# Mutating a minibinder against NADPH-dependent 7-cyano-7-deazaguanine reductase

A tyrosine on a strand, offering both an aromatic face and a hydroxyl, distinguishes this site on bacterial NADPH-dependent 7-cyano-7-deazaguanine reductase. The site also takes in nearby loops and the enzyme's N-terminal helix. Every structure and outcome here comes from a prediction model, and no binding was measured.

The target: MTEQERQALAEKLAALREEALAHTEQALAYMARFGVRPEGRIQPFLPPEARQQHIDRLPYEHAVRQVVVYETEPGEFSAVCPFSGLPDYGVLRIEYVPGSWILELKSLKYYIVSWRNIGAAQEDLTAIIYQDLMRHLEDPEYLRVITVYNVRGGIRTTCTIDSREQGR

The 87-residue starting binder: DGIMSEFFDDEEELLYFAIDAVIVFMARKYGMSYVEVVQKMSYGQREELRDIIDELAEELDEVNSLKEFDETMDKYAKILSKLAESV

Predicted complex (target, then binder):
Amino acid sequence: MTEQERQALAEKLAALREEALAHTEQALAYMARFGVRPEGRIQPFLPPEARQQHIDRLPYEHAVRQVVVYETEPGEFSAVCPFSGLPDYGVLRIEYVPGSWILELKSLKYYIVSWRNIGAAQEDLTAIIYQDLMRHLEDPEYLRVITVYNVRGGIRTTCTIDSREQGR
Amino acid sequence: DGIMSEFFDDEEELLYFAIDAVIVFMARKYGMSYVEVVQKMSYGQREELRDIIDELAEELDEVNSLKEFDETMDKYAKILSKLAESV
């Protein structure tokens, strides 16, 4: 590469980064409306408060005990990585034994989808989902929430919260 | 290993440049912030966007001339334009 070409490339790179920085400041102002403080670069996401808050439930009126499992297909659960600003994909698995209530599946599906524009660390979103589900179920014998992400480089990260481990 | 190593210390810096390129393209093409575009995408479209960013960074790491840089940037501008039309 000639010195003239090197200089032209350096100028192109610097100009693009400068223009992106101007849009980064605009995106930070947008994020601040939702109380989100990004770490590092631009974070194109909404805060957890923007998720769907309500999940419909139905009475469970049988004496027989059963384990209910709701598990997304791989890649159907998604939220935004708060560090990179890029989507993460994986599986959400919900296991519970009903007390008085079962989750209505269509409403639960909409709730799950509402996370896809939400920026949160996997550990935080797992905790928030667990708390939302426990609140709507009220009295399950147990609730277990598992998130599994495939992150960059092929590493799979699993977060698990089980009500039986919380010391209720 | 390409010429971009003269300008970037590691793969992470090059990935951030690829993200910068996408930010600029979305703003120039659509007058929309990156956040606005991503919020309208399906998770399949967002998976595609992540792949495009990774691929751009990988191809940039292999460019050996200014001409190859320009060709790569033009290629991905077209790819991103098609993705954005579906949002």

Initially, binder F7, F17 and F69 cover a hydrophobic stripe formed by target L9, L13 and L16, flanked by salt bridges. Binder E47 rests against the tyrosine, Y89. Each round mutates the binder and compares it with the reference, the best design so far.

## Round 1: Q39Y

Q39Y leaves the score essentially level. The glutamine, in binder helix 3, hydrogen-bonds to target Y30 and lies against L46 and N117, whereas the tyrosine only grazes Y30. Those contacts seem dispensable in this pose, or are offset by binder I53 meeting target L86.

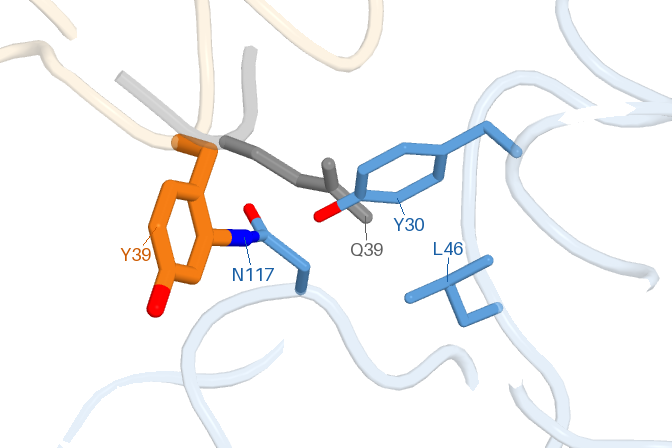
Q39Y near target Y30, L46 and N117, with the old side chain gray, the new one orange and target residues blue. In every panel, a dashed line is a polar contact in that particular model; only those that persist from model to model count as bonds in the text.

## Round 2: F17Y

F17Y also makes no appreciable difference. Either ring, projecting from helix 2, covers target L13, L16 and R17. The added hydroxyl finds no hydrogen-bond partner on the target, so the ring probably does the work.

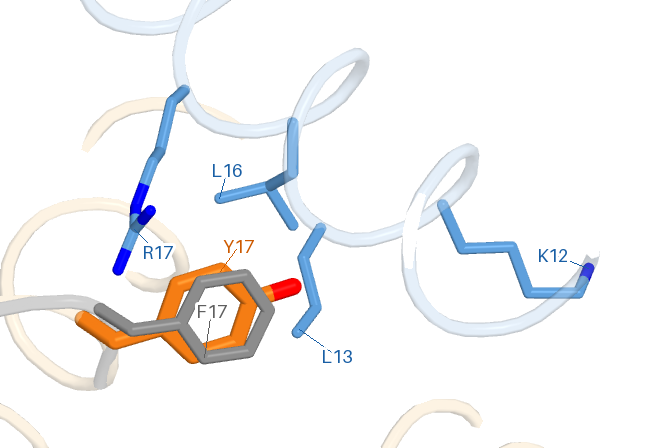
F17Y with target K12, L13, L16 and R17.

## Round 3: R28K

R28K is a predicted loss. The arginine, in helix 2, forms a salt bridge with target E19, while the lysine variant cannot be placed reliably. Since the charge is retained, arginine's reach or its broad guanidinium group may be what matters.

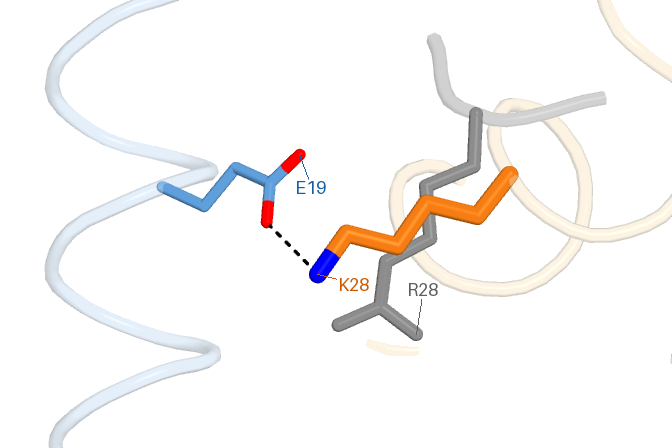
R28K beside target E19.

## Round 4: D20Q, R28Y and F69I

D20Q, R28Y and F69I together give a large predicted loss, with no dependable pose. In the reference, binder D20 touches target A20, R28 pairs with target E19, and F69 in helix 5 covers target L9, K12 and L13. Removing both a charge and a ring could be costly, but their effects cannot be separated.

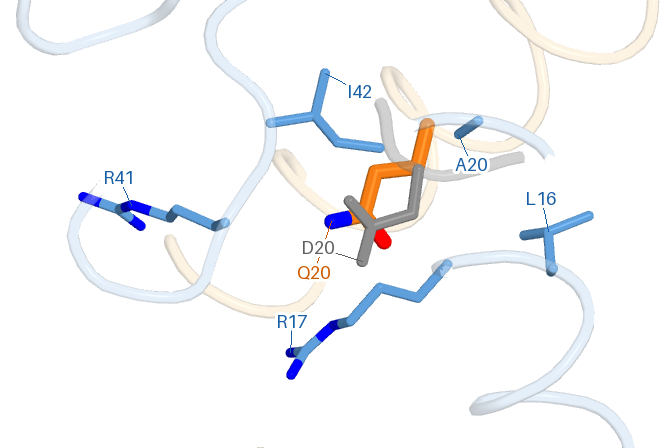
D20Q among target L16, R17, A20, R41 and I42.

## Round 5: F7I, Y16D and S42E

With F7I, Y16D and S42E, the design is inferior by the score. F7, in helix 1, had spread across target M1, R6, L9, A10 and L13. Binder Y16 had leaned on target R41, and the loop residue S42 had brushed target R116. Lost aromatic surface is a plausible cause, though the pose is too uncertain to tell.

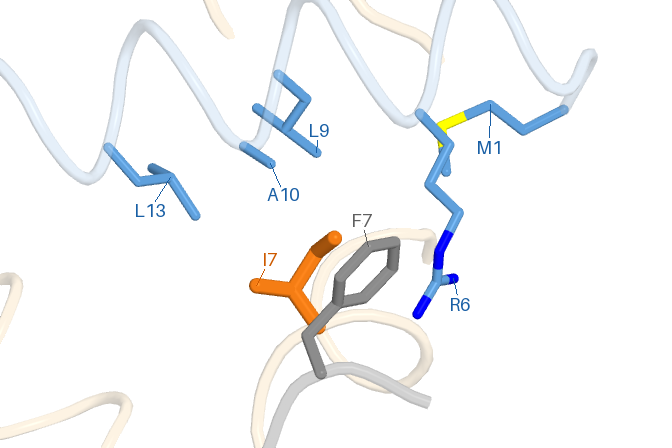
F7I with target M1, R6, L9, A10 and L13.

## Round 6: M4W, L15Y and R50V

Combining M4W, L15Y and R50V brings a predicted loss. Binder M4 had touched target L13, L15 had no stable partner, and R50 in helix 4 had skimmed target L86 and P87. The model settles on no pose, so contacts cannot explain the result.

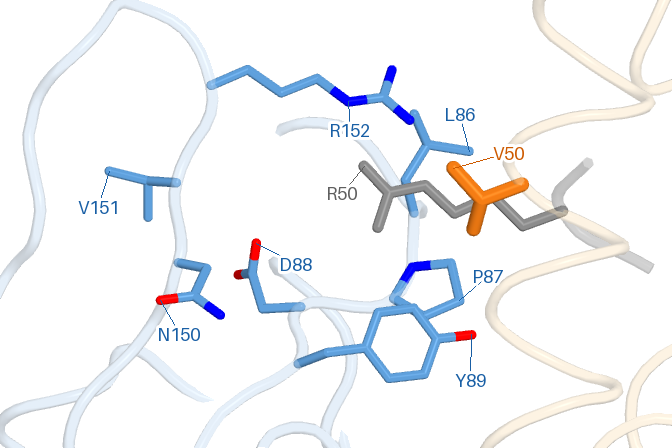
R50V near target L86, P87, Y89 and R152.

## Round 7: R50V

R50V alone scores about even with the reference, which remains the starting design. Valine sits against target P87, a reasonable nonpolar match where arginine made only glancing contact. The previous loss therefore probably involves M4W, L15Y or the combination.

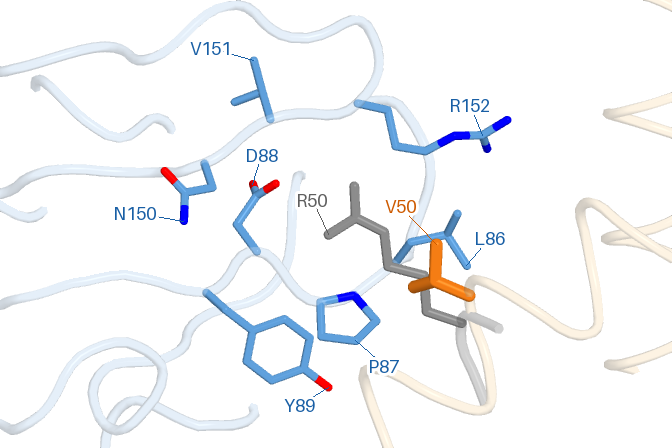
R50V with target L86, P87, D88 and Y89.

## Round 8: F7L, Q39N and F69I

A large predicted loss follows F7L, Q39N and F69I. Two binder rings that covered target L9 and L13 become smaller aliphatic groups, and the amide that reached target Y30 is shortened. Thinner coverage of the leucines may be responsible, but there is no trustworthy pose to confirm it.

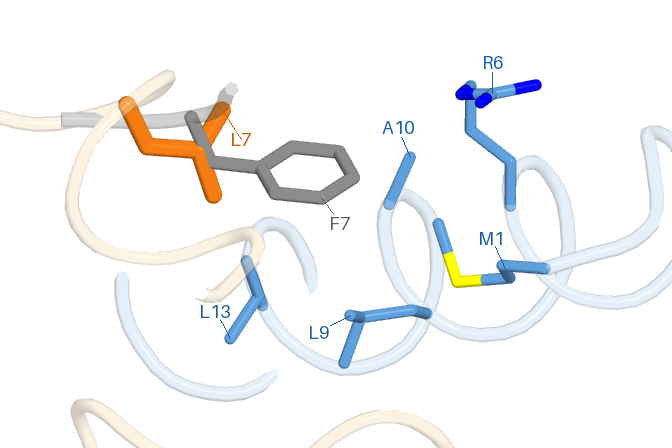
F7L, with the variant laid onto the earlier pose, beside target M1, R6, L9, A10 and L13.

## Round 9: Y34W

Y34W produces a large predicted gain and becomes the reference. The tyrosine in helix 3 scarcely reached target P44, while the tryptophan lies against target A27 and L86, and the pose shifts. Binder L15 and Y16 now meet target Y89, with Y16 leaving R41 and hydrogen-bonding to the Y89 backbone. The larger indole seems to span the target's helix and strand, helping seat the binder across both.

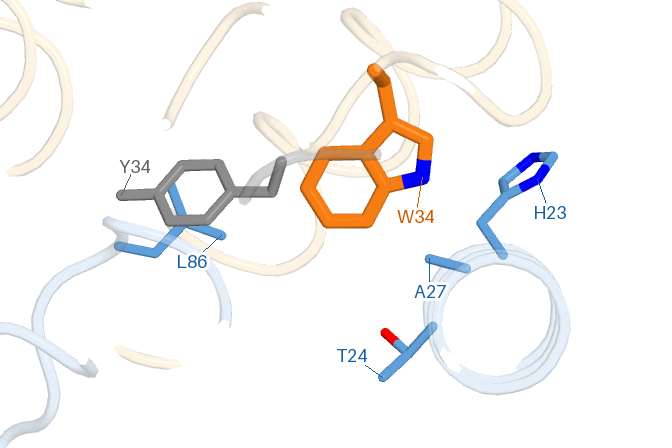
Y34W, with the old binder laid onto the new pose, beside target H23, T24, A27 and L86.

## Round 10: Y16L, I19V and Q39R

The set Y16L, I19V and Q39R is superior by the score and is carried forward. In helix 2, L16 keeps contact with target Y89 but gives up the tyrosine's backbone hydrogen bonds to Y89 and N150. V19 also stays on Y89, exchanging target P87 for L86. Binder Q39 had bonded to the backbone of target F83, and R39 reaches that of P82 too. Arginine's several donors suit backbone carbonyls, although no mutation can be credited alone.

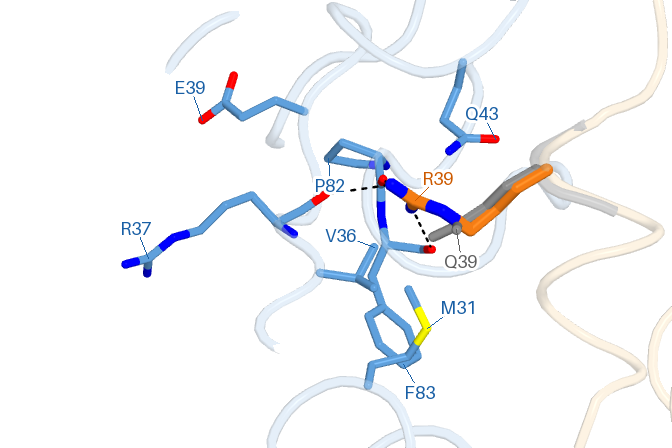
Q39R with target M31, Q43, P82 and F83.

## Round 11: F7I, E36I and F69Q

F7I, E36I and F69Q leave the design far inferior by the score, without a reliable pose. Binder E36, in helix 3, had only brushed target Y30, whereas both phenylalanines had covered target L9 and L13. A smaller isoleucine and a polar glutamine are probably poor replacements on that greasy surface.

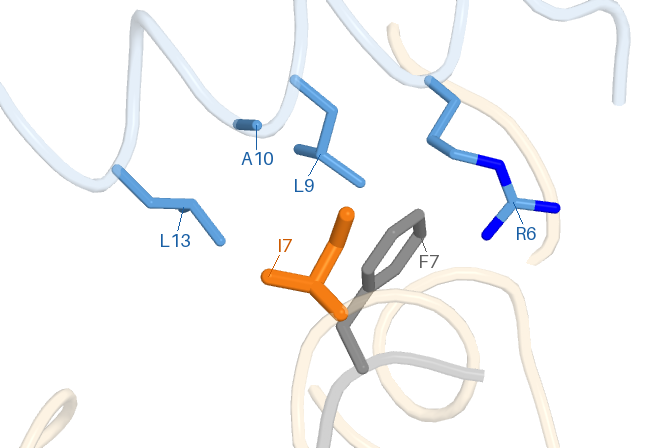
F7I against target R6, L9, A10 and L13.

## Round 12: R39Y

R39Y is a predicted loss. Tyrosine keeps the hydrogen bond to the target F83 backbone and touches P44, but drops the bond to P82, and binder R46 leaves target F45. Tyrosine was neutral here in round 1, when it replaced glutamine in the earlier pose. The current pose appears to reward arginine's fuller bonding to the loop.

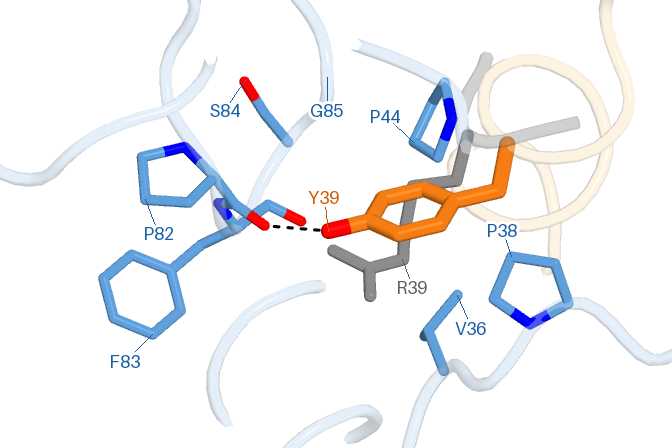
R39Y beside target P44, P82, F83 and S84.

## Round 13: E12L, L16Y and D54E

E12L, L16Y and D54E yield a predicted gain, giving a new reference. At binder position 12, in helix 2, glutamate's hydrogen bonds to target G75 and N150 give way to leucine packing against Y89, G90 and N150. The restored Y16 recovers its bonds to the target Y89 and N150 backbone. In helix 4, E54 keeps aspartate's salt bridge to target R116 and, being longer, also touches and hydrogen-bonds to Y89. Binder D10 gains a salt bridge to target R156. Enclosing Y89 more fully may explain the shared gain.

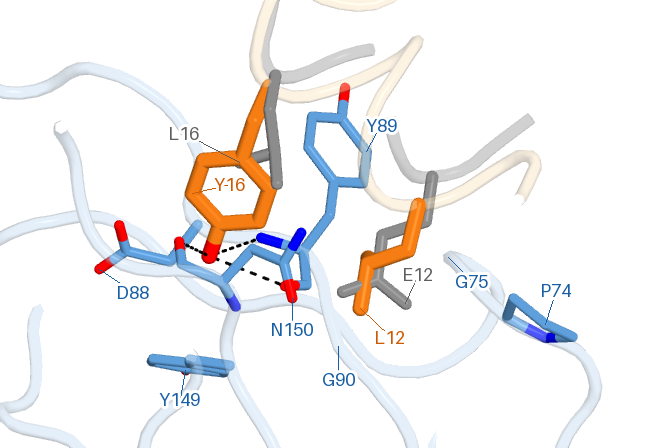
E12L and L16Y around target G75, Y89, G90 and N150.

## Round 14: E6R, R50H and D70G

The variant carrying E6R, R50H and D70G is inferior by the score. E6R, in helix 1, turns a salt bridge with target R6 into a meeting of like charges. D70G, in helix 5, removes the bridge to target K12. Binder H50 bonds to target Y89 and R116 but loses arginine's bonds to S78 and the A79 backbone, while binder E54 leaves Y89. Any of these could contribute.

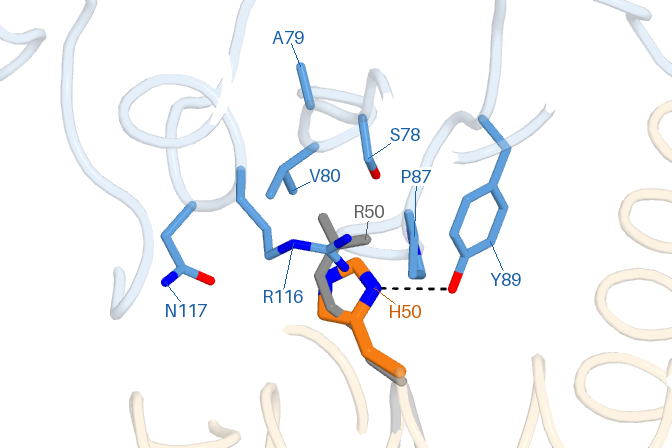
R50H among target S78, A79, P87, Y89 and R116.

## Round 15: I3A

I3A has little effect on the score, and the reference stands. The isoleucine in helix 1 touches target M1 and L9, while alanine makes no lasting contact. This end of the hydrophobic patch seems to contribute little.

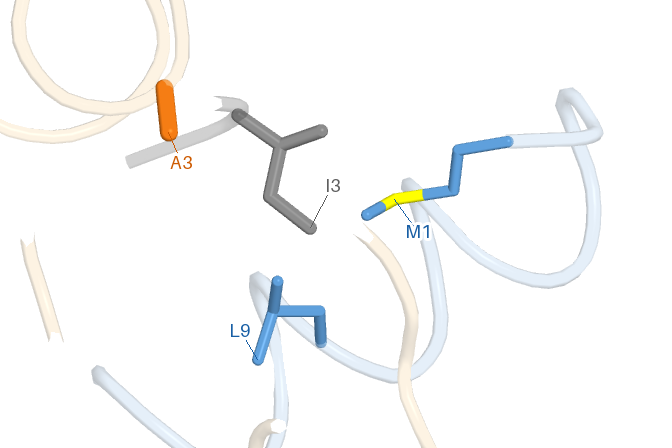
I3A near target M1 and L9.

## Round 16: R39M, R50K and E54D

R39M, R50K and E54D add up to a predicted loss. Binder M39 lies against target P44, F45 and S84, but its side chain cannot donate the bonds to P82 and F83. K50 gains a bond to target N117 while losing those to S78 and A79. The shorter D54 loses the salt bridge to target R116 and hardly reaches Y89. The weakened polar network is a likely explanation.

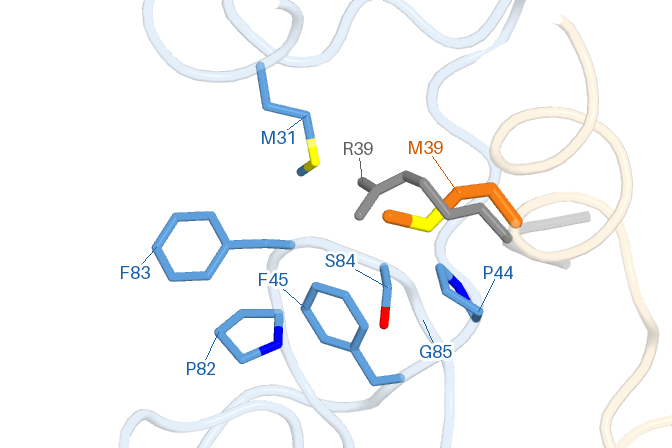
R39M with target P44, F45, P82, F83 and S84.

## E12L, I19V, Y34W, Q39R and D54E together

The round 13 design is the best overall. It is far superior to the start by the score, and its interface is confidently predicted.

Its sequence: DGIMSEFFDDELELLYFAVDAVIVFMARKYGMSWVEVVRKMSYGQREELRDIIEELAEELDEVNSLKEFDETMDKYAKILSKLAESV

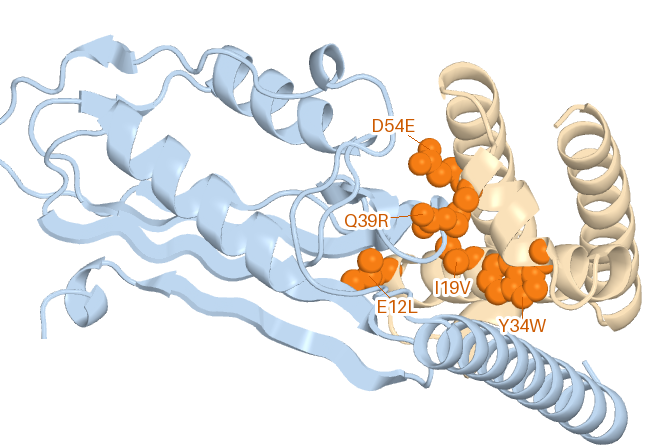
The final complex, with the target pale blue, the binder pale orange and side chains that differ from the start as orange spheres.

## What this target wants

The predictions favor a binder that spans the target's N-terminal helix and the strand bearing Y89. The clearest single preference is tryptophan at binder position 34, against target A27 and L86.

On the helix, they favor aromatic rings at binder positions 7, 17 and 69 over the target's leucines, although F7 and F69 were only changed alongside other residues. Complementary charges border this patch, with binder E6, R28 and D70 facing target R6, E19 and K12.

Around target Y89, the preferred arrangement combines nonpolar binder L12, L15 and V19 with hydrogen bonds from Y16 and E54. Long donors suit the neighboring backbone, with binder R39 at target P82 and F83, and binder R50 at target A79 and R116. Most of this evidence comes from grouped mutations.

Binder position 3 tolerates alanine, and position 17 accepted tyrosine in the starting pose. The predictions argue against shrinking the phenylalanines, breaking the flanking salt bridges, or replacing R28 or R39, even with lysine in the case of R28.